Mutating a nanobody against a DUF995 domain-containing protein

The target is a DUF995 domain-containing protein from Caulobacteraceae, possibly one domain of it: MLPMIFALALSAAPAPQSNAMGGDWVVDLSAKESEPYFKGMSLVLEADGRVTGSFYDSAIEAGRWREARGRTCVSFRTSEGKGPYHTSACLKGGAVEGQTWAEHRNFVFVWNARRATPADRAAPWW

The starting binder is a 114-residue nanobody: QVQLQESGGGLVQAGGSLRLSCAASGSISSNDEMGWYRQAPGKQREFVAISYRGSTYYAGSVKGRFTISRDNAKNTVYLQMNSLEPEDTAVYYCNVKSFLSQYWGQGTQVTVSA

Predicted structure:
Amino acid sequence: MLPMIFALALSAAPAPQSNAMGGDWVVDLSAKESEPYFKGMSLVLEADGRVTGSFYDSAIEAGRWREARGRTCVSFRTSEGKGPYHTSACLKGGAVEGQTWAEHRNFVFVWNARRATPADRAAPWW
Amino acid sequence: QVQLQESGGGLVQAGGSLRLSCAASGSISSNDEMGWYRQAPGKQREFVAISYRGSTYYAGSVKGRFTISRDNAKNTVYLQMNSLEPEDTAVYYCNVKSFLSQYWGQGTQVTVSA
């Protein structure tokens, strides 16, 4: 009768993760609920303590991670060619809590992130 | 600091067309996200269309009727709105997202009469 055609989202599968904080995240940069602002973050936590990937469409530089005091945290730098952004973030209860210090712009932005879904990775802001 | 100036709103009959413009001044990059949102009375602001890194994206309710375009030399984004329906009546807002910062225009009213 009615064939249920599941529209398979053929997005690329996330890279295998060796750490629970690894993978794709949606960073919520919204100042208010009525003004949504989301961007992607992709993290690879390497066994030797390096972090690679991207944040806000910028390549992660000098990334490091450590598990200590019951939490896993990353620190890394990004640049869009104009100056450094420094991010520190920790995994908490399946989400990421982080902040980005825009040193050359004299402010700090505090943000949360959740796991990305295939729909998120297809979104215009990814 | 970025300032946004919208124009092109007005009253139009159903089936008609309007073209919105938004000129951005200040420090923006051709890679920044520019787009349009709208808010009808009593509703939350909703996504309409964006232009980001050479790609365009639309809300399902406007696909095929609205077209976003961008002139990077003028730091201007346009919204061509065709086949307008009364349900398109709203204040239309220009939006720019530039790495951790977000800017809004003052809005321009679009009213579509039956």
């Amino acid at each position: 009768m009615l064939p249920m055609i599941f529209a398979l989202a053929l997005s690329a599968a996330p890279a295998p993760q060796s750490n629970a904080m690894g993978g794709d995240w949606v960073v919520d940069l919204s100042a208010k609920e009525s003004e949504p602002y989301f961007k992607g973050m992709s993290l690879v936590l390497e066994a030797d303590g390096r972090v690679t990937g991207s944040f806000y469409d910028s390549a992660i530089e000098a990334g490091r991670w450590r598990e200590a005091r019951g939490r896993t945290c990353v620190s890394f730098r990004t640049s869009e060619g104009k100056g450094p952004y420094h991010t520190s973030a920790c995994l908490k209860g399946g989400a990421v809590e982080g902040q980005t210090w825009a040193e050359h712009r004299n402010f700090v932005f505090v943000w949360n992130a959740r796991r990305a879904t295939p729909a998120d990775r297809a979104a215009p802001w990814w | 600091q970025v300032q946004l100036q919208e124009s092109g709103g007005g009253l139009v009959q159903a089936g008609g067309s309007l073209r919105l413009s938004c000129a951005a001044s200040g420090s923006i990059s051709s890679n920044d996200e520019m787009g349009w949102y709208r808010q009808a009375p009593g509703k939350q602001r909703e996504f309409v269309a964006i232009s980001y890194r050479g790609s365009t994206y639309y809300a399902g309710s406007v696909k095929g009727r609205f077209t976003i375009s961008r002139d990077n030399a003028k730091n201007t984004v346009y919204l061509q709105m065709n086949s307008l329906e009364p349900e398109d009546t709203a204040v239309y807002y220009c939006n720019v997202k530039s790495f951790l910062s977000q800017y809004w225009g003052q809005g321009t009213q679009v009213t579509v009469s039956a």

Numbering is sequential along each chain, not by an antibody scheme. All structures and effects here come from computation, and real binding may differ.

The binder's CDR3 lies on an aromatic-rich surface, with K97 and Q102 against target Y37, and F99 and L100 among target L29, Y56, Y85 and F107. In CDR2, Y52 and R53 engage target D57, while I50 and Y57 rest on target P124. CDR1's E33 pairs with target K39, and framework W104 hydrogen-bonds to target E35. Each step mutates the parent, the best design so far.

Predicted binding strength for Y52->H/K97->R/S98->E is lower than for the parent. The variant has no reliable pose, so the fate of Y52's hydrogen bonds and K97's contact with target Y37 is unknown. No single mutation can be blamed, and the parent stays.

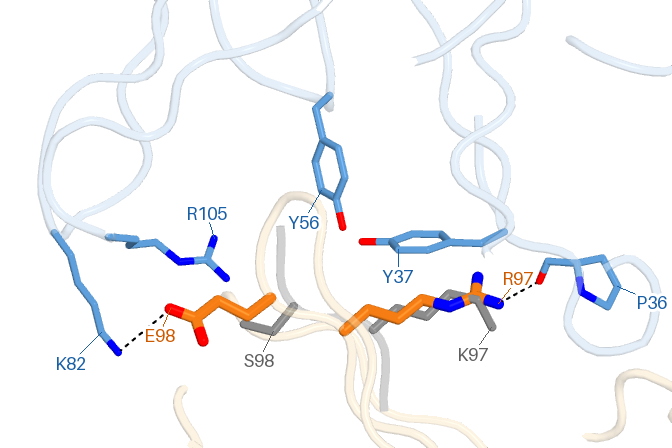
S98->E and K97->R near target Y37, Y56 and R105, with old side chains gray, new ones orange and target residues blue. The close-ups each come from a single predicted structure, whose polar contacts are dashed; the discussion ignores those that don't recur across predictions.

A quick pass on L100->P predicts that it helps binding. Leucine touches target L29, Y85, T100 and F107 and makes a backbone hydrogen bond to Y37. Proline sits against target F107 and F109, while neighboring F99 takes over the L29 contact and the Y37 bond. Proline may stiffen CDR3 in a shape that seats F99 well. Although I50 and Y57 slip off target P124, this becomes the parent.

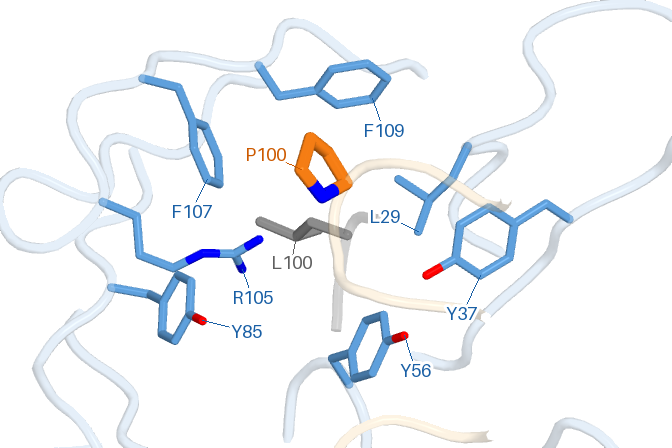
L100->P among target L29, Y37, Y85, F107 and F109.

Going by the model, my guess is that D32->N/Y52->H/R53->K strengthens binding. N32 removes a negative charge near target E80, at the cost of a salt bridge to K82. H52 keeps tyrosine's hold on target D57 and adds W125 and hydrogen bonds to K39 and the P124 backbone. K53 trades arginine's salt bridge with target E80 for one with D57, and bonds to the W126 backbone. I50 and Y57 return to target P124. Credit cannot be divided here, and all three mutations carry forward.

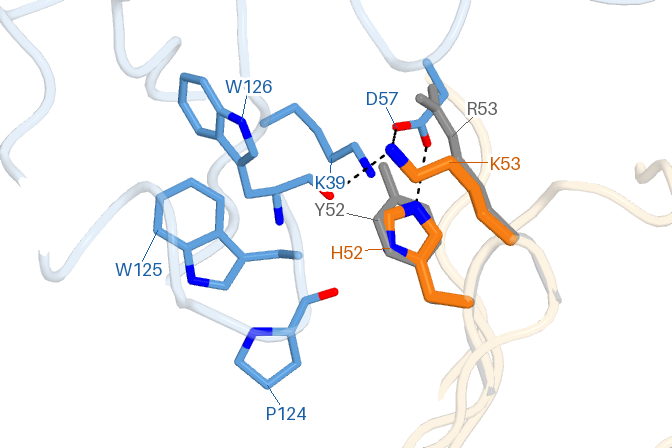
Y52->H and R53->K by target K39, D57 and P124 to W126, with the old binder laid onto the new pose.

Relative to the parent, S29->G/I50->S/Y57->Q makes the predicted interaction much weaker. Binder position 29 is peripheral either way, but the polar replacements at 50 and 57 largely abandon target P124, and H52 loses its hydrogen bonds. The proline ring probably needs nonpolar cover. The parent stays.

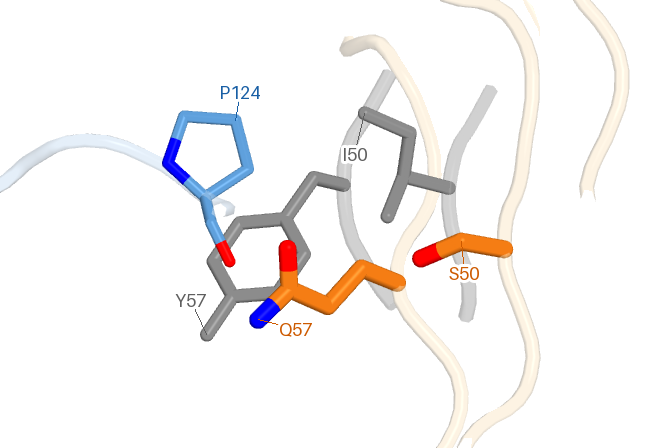
Y57->Q and I50->S beside target P124.

Our calculations indicate that K97->M strongly disfavors complex formation. Lysine lies against target Y37, whereas methionine leaves no dependable pose. The two are similar in length, so the positive charge may be what matters, perhaps by attracting the aromatic ring. K97 is kept.

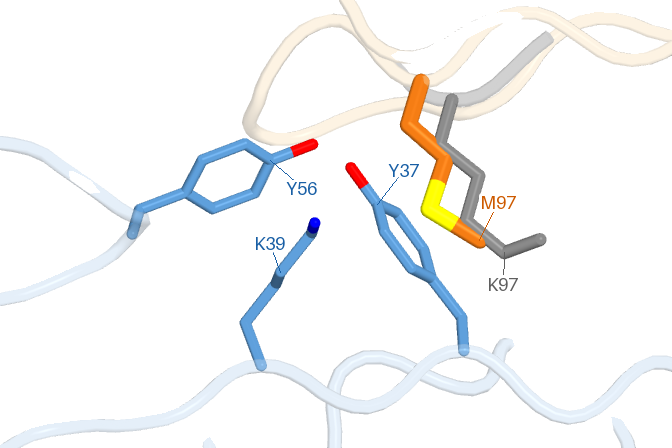
K97->M near target Y37, K39 and Y56.

Modelled binding strength for S101->E seems level with the parent. Either residue hydrogen-bonds to target Y37 through its own backbone, which probably explains the tolerance. Binder E33 gains a salt bridge to target K39 without evident benefit. S101 stays.

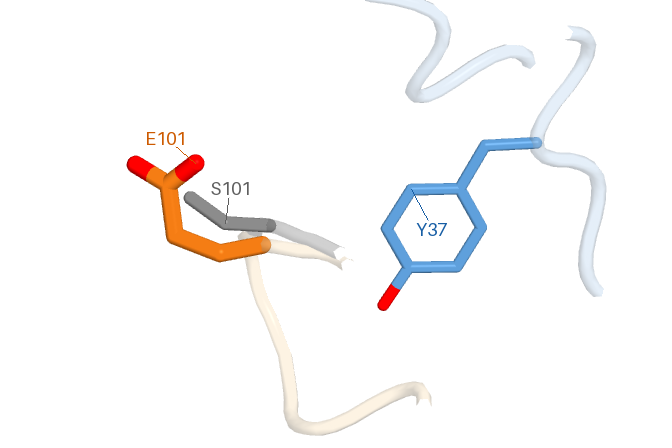
S101->E beside target Y37.

A quick pass on I50->S predicts that it hurts binding. Isoleucine rests on target P124, but serine finds no lasting contact, and binder W104 loses its bond to target E35. Tested alone, this position appears to need nonpolar bulk, so I50 remains.

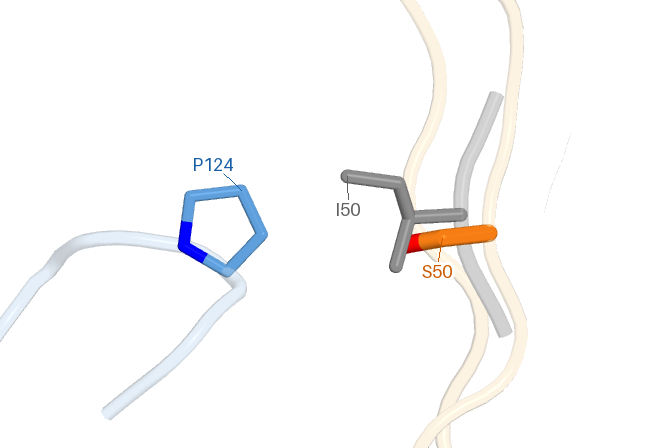
I50->S beside target P124.

My guess from the prediction is that S29->H leaves binding about unchanged. Serine only grazes target E80, while histidine leans on it. Contact at this edge seems to be worth little, and the parent stays.

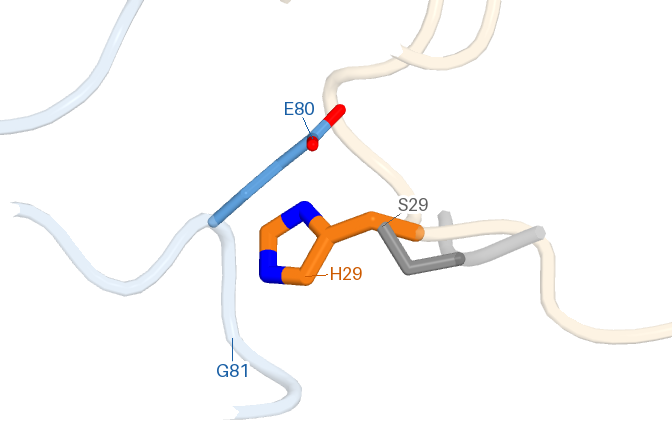
S29->H near target E80 and G81.

Relative to the parent, K97->M/F99->V/S101->V makes the computed interaction far weaker. No convincing pose emerges. Valine is much smaller than F99, which fills a pocket of target L29, F55, Y56, Y85, T100, F107 and F109. But K97->M alone already unsettles the complex, so the valines cannot be judged. The variant is dropped.

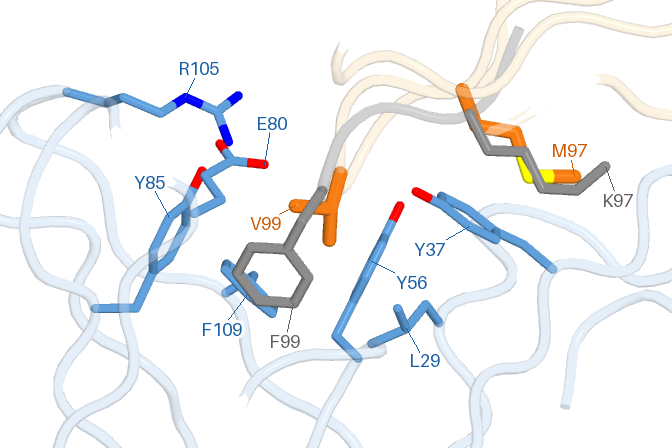
F99->V and K97->M near target L29, Y37, Y56, Y85 and F109.

Our calculations indicate that K53->R/Y57->I/Q102->W strongly disfavors the complex. R53 keeps the salt bridge to target D57 but not the W126 bond, and I57 hardly reaches target P124. W102 spreads over target E35, P36 and Y37 but lacks glutamine's bond to the E35 backbone. New binder contacts with target R105 do not compensate, and the parent stays.

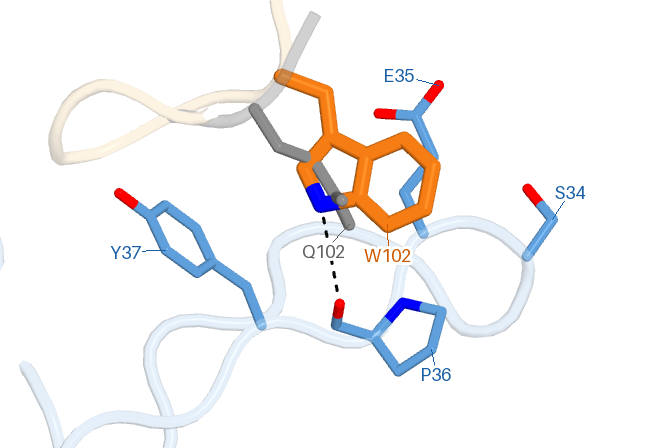
Q102->W beside target S34, E35, P36 and Y37.

Predicted binding strength for Q102->W alone is far below the parent's. The bond to target E35's backbone goes again, and I50, H52 and F99 lose contact with target P124, D57 and F55, respectively. The large ring may shift the whole binder where a slim amide fits. It could by itself account for the previous result. Q102 is kept.

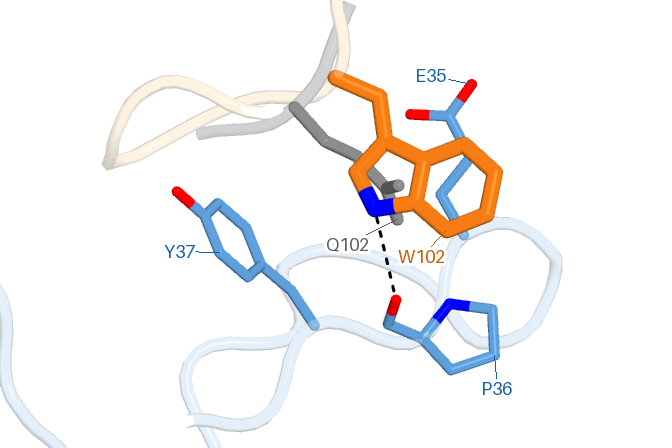
Q102->W beside target E35, P36 and Y37.

A quick pass on E33->N/K97->S/F99->Y predicts that it badly hurts binding. The model cannot place this variant with confidence. E33 has little contact in the parent, so likelier causes are losing lysine at target Y37 or pushing a hydroxyl into F99's pocket, though neither is isolated. The parent stays.

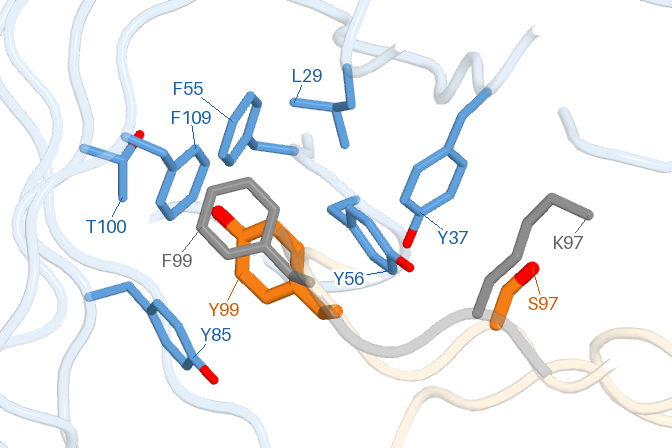
F99->Y and K97->S near target L29, Y37, F55, Y56 and Y85.

From the model, my guess is that K53->S greatly weakens binding. Short, uncharged serine gives up lysine's links to target D57 and W126, and H52 loses its hold on target K39, P124 and W125. The long cation probably anchors its neighbor too. K53 remains.

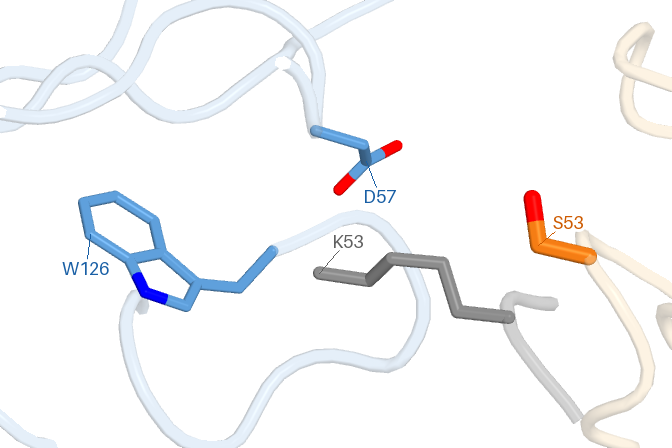
K53->S near target D57 and W126.

Relative to the parent, H52->Y/K53->R/P100->F makes the predicted interaction weaker. Y52 still bonds to target K39 and D57 but not to the P124 backbone, and R53 keeps lysine's contacts. F100 enters the aromatic pocket as F99 withdraws from part of it. The contacts point to no clear cause, and the parent stays.

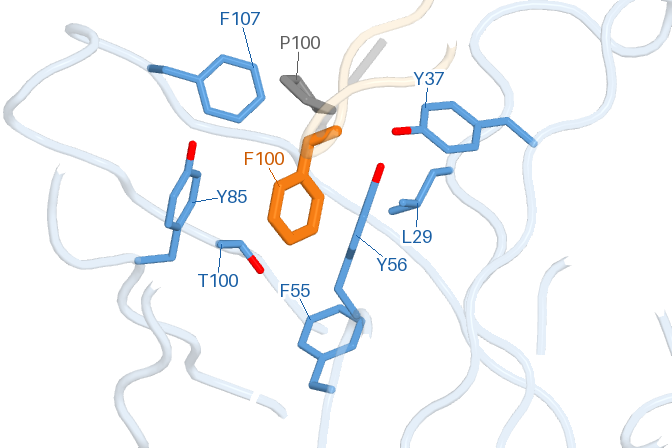
P100->F among target L29, Y37, F55, Y56, Y85 and F107.

Our calculations indicate that P100->F alone is roughly neutral toward complex formation. F100 reaches target L29, F55, Y56 and Y85, while F99 gives up L29 and F55. The rings seem to trade places in one pocket for no net gain, which points to CDR2 for the previous loss. P100 stays.

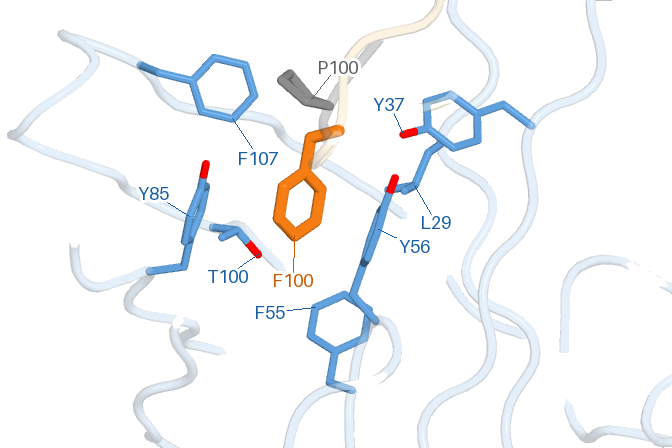
P100->F against target L29, F55, Y56, Y85, T100 and F107.

Computed binding strength for S98->Y/P100->L/S101->A is much lower than for the parent. Y98 leans on target R105, and A101 keeps the backbone bond to target Y37. L100 reenters the pocket, and F99 loses target L29 and F107. Undoing the earlier proline gain probably contributes, though the other mutations may too. The variant is dropped.

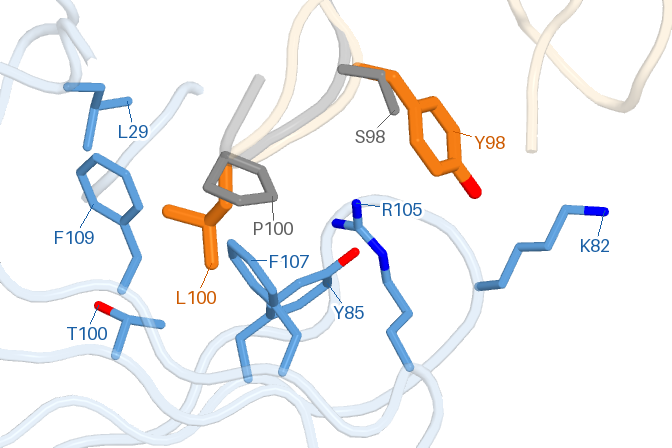
P100->L and S98->Y near target L29, Y85, R105, F107 and F109.

A quick pass on H52->Y predicts that it hurts binding. Tyrosine retains only target D57, losing K39, P124 and W125, and K53 lets go of target D57 and W126. The smaller imidazole apparently suits this polar niche better, so H52 is kept.

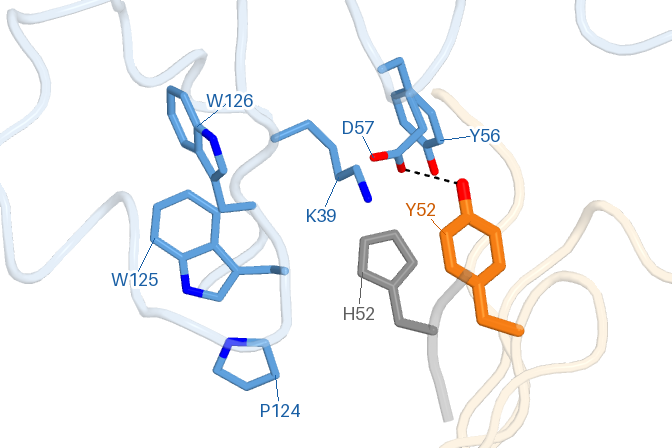
H52->Y near target K39, D57, P124, W125 and W126.

My guess, based on the model, is that S29->N leaves binding essentially unchanged. Asparagine adds a hydrogen bond to the backbone of target E80, but as with histidine, extra contact here seems to buy little. The parent stays.

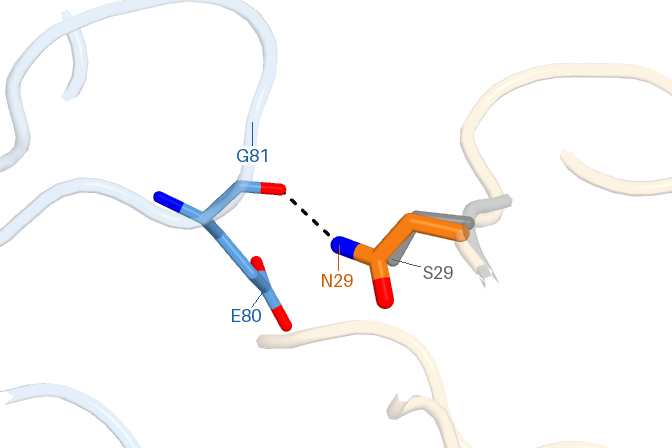
S29->N near target E80 and G81.

The best design overall is D32->N/Y52->H/R53->K/L100->P, predicted to bind far better than the start, with moderate confidence in its interface: QVQLQESGGGLVQAGGSLRLSCAASGSISSNNEMGWYRQAPGKQREFVAISHKGSTYYAGSVKGRFTISRDNAKNTVYLQMNSLEPEDTAVYYCNVKSFPSQYWGQGTQVTVSA

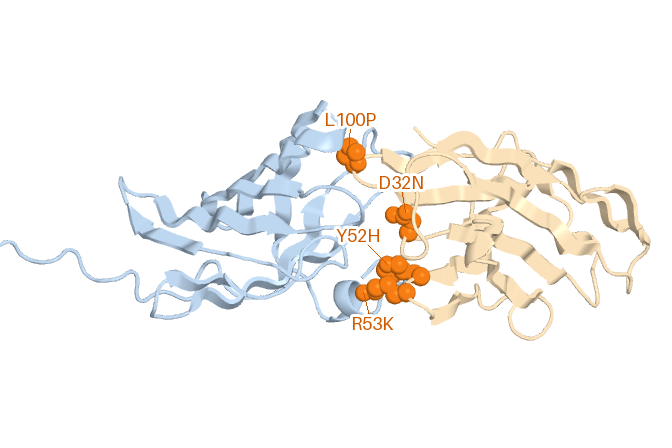
The final complex, with the target pale blue, the binder pale orange and side chains that differ from the start as orange spheres.

For this target, the predictions favor a CDR3 with F99 in the aromatic pocket and proline at 100, where phenylalanine does about as well and leucine less well. They favor lysine at 97 and slim, polar glutamine at 102, both against target Y37. In CDR2 they favor histidine at 52 and a long, positive side chain at 53 for target D57 and the C-terminal tail, with nonpolar I50, and probably Y57, covering target P124. Binder positions 29 and 101 tolerate the single changes tried. The predictions argue against removing the charge at 97 or 53, shrinking 50 to serine, or placing tyrosine at 52 or tryptophan at 102.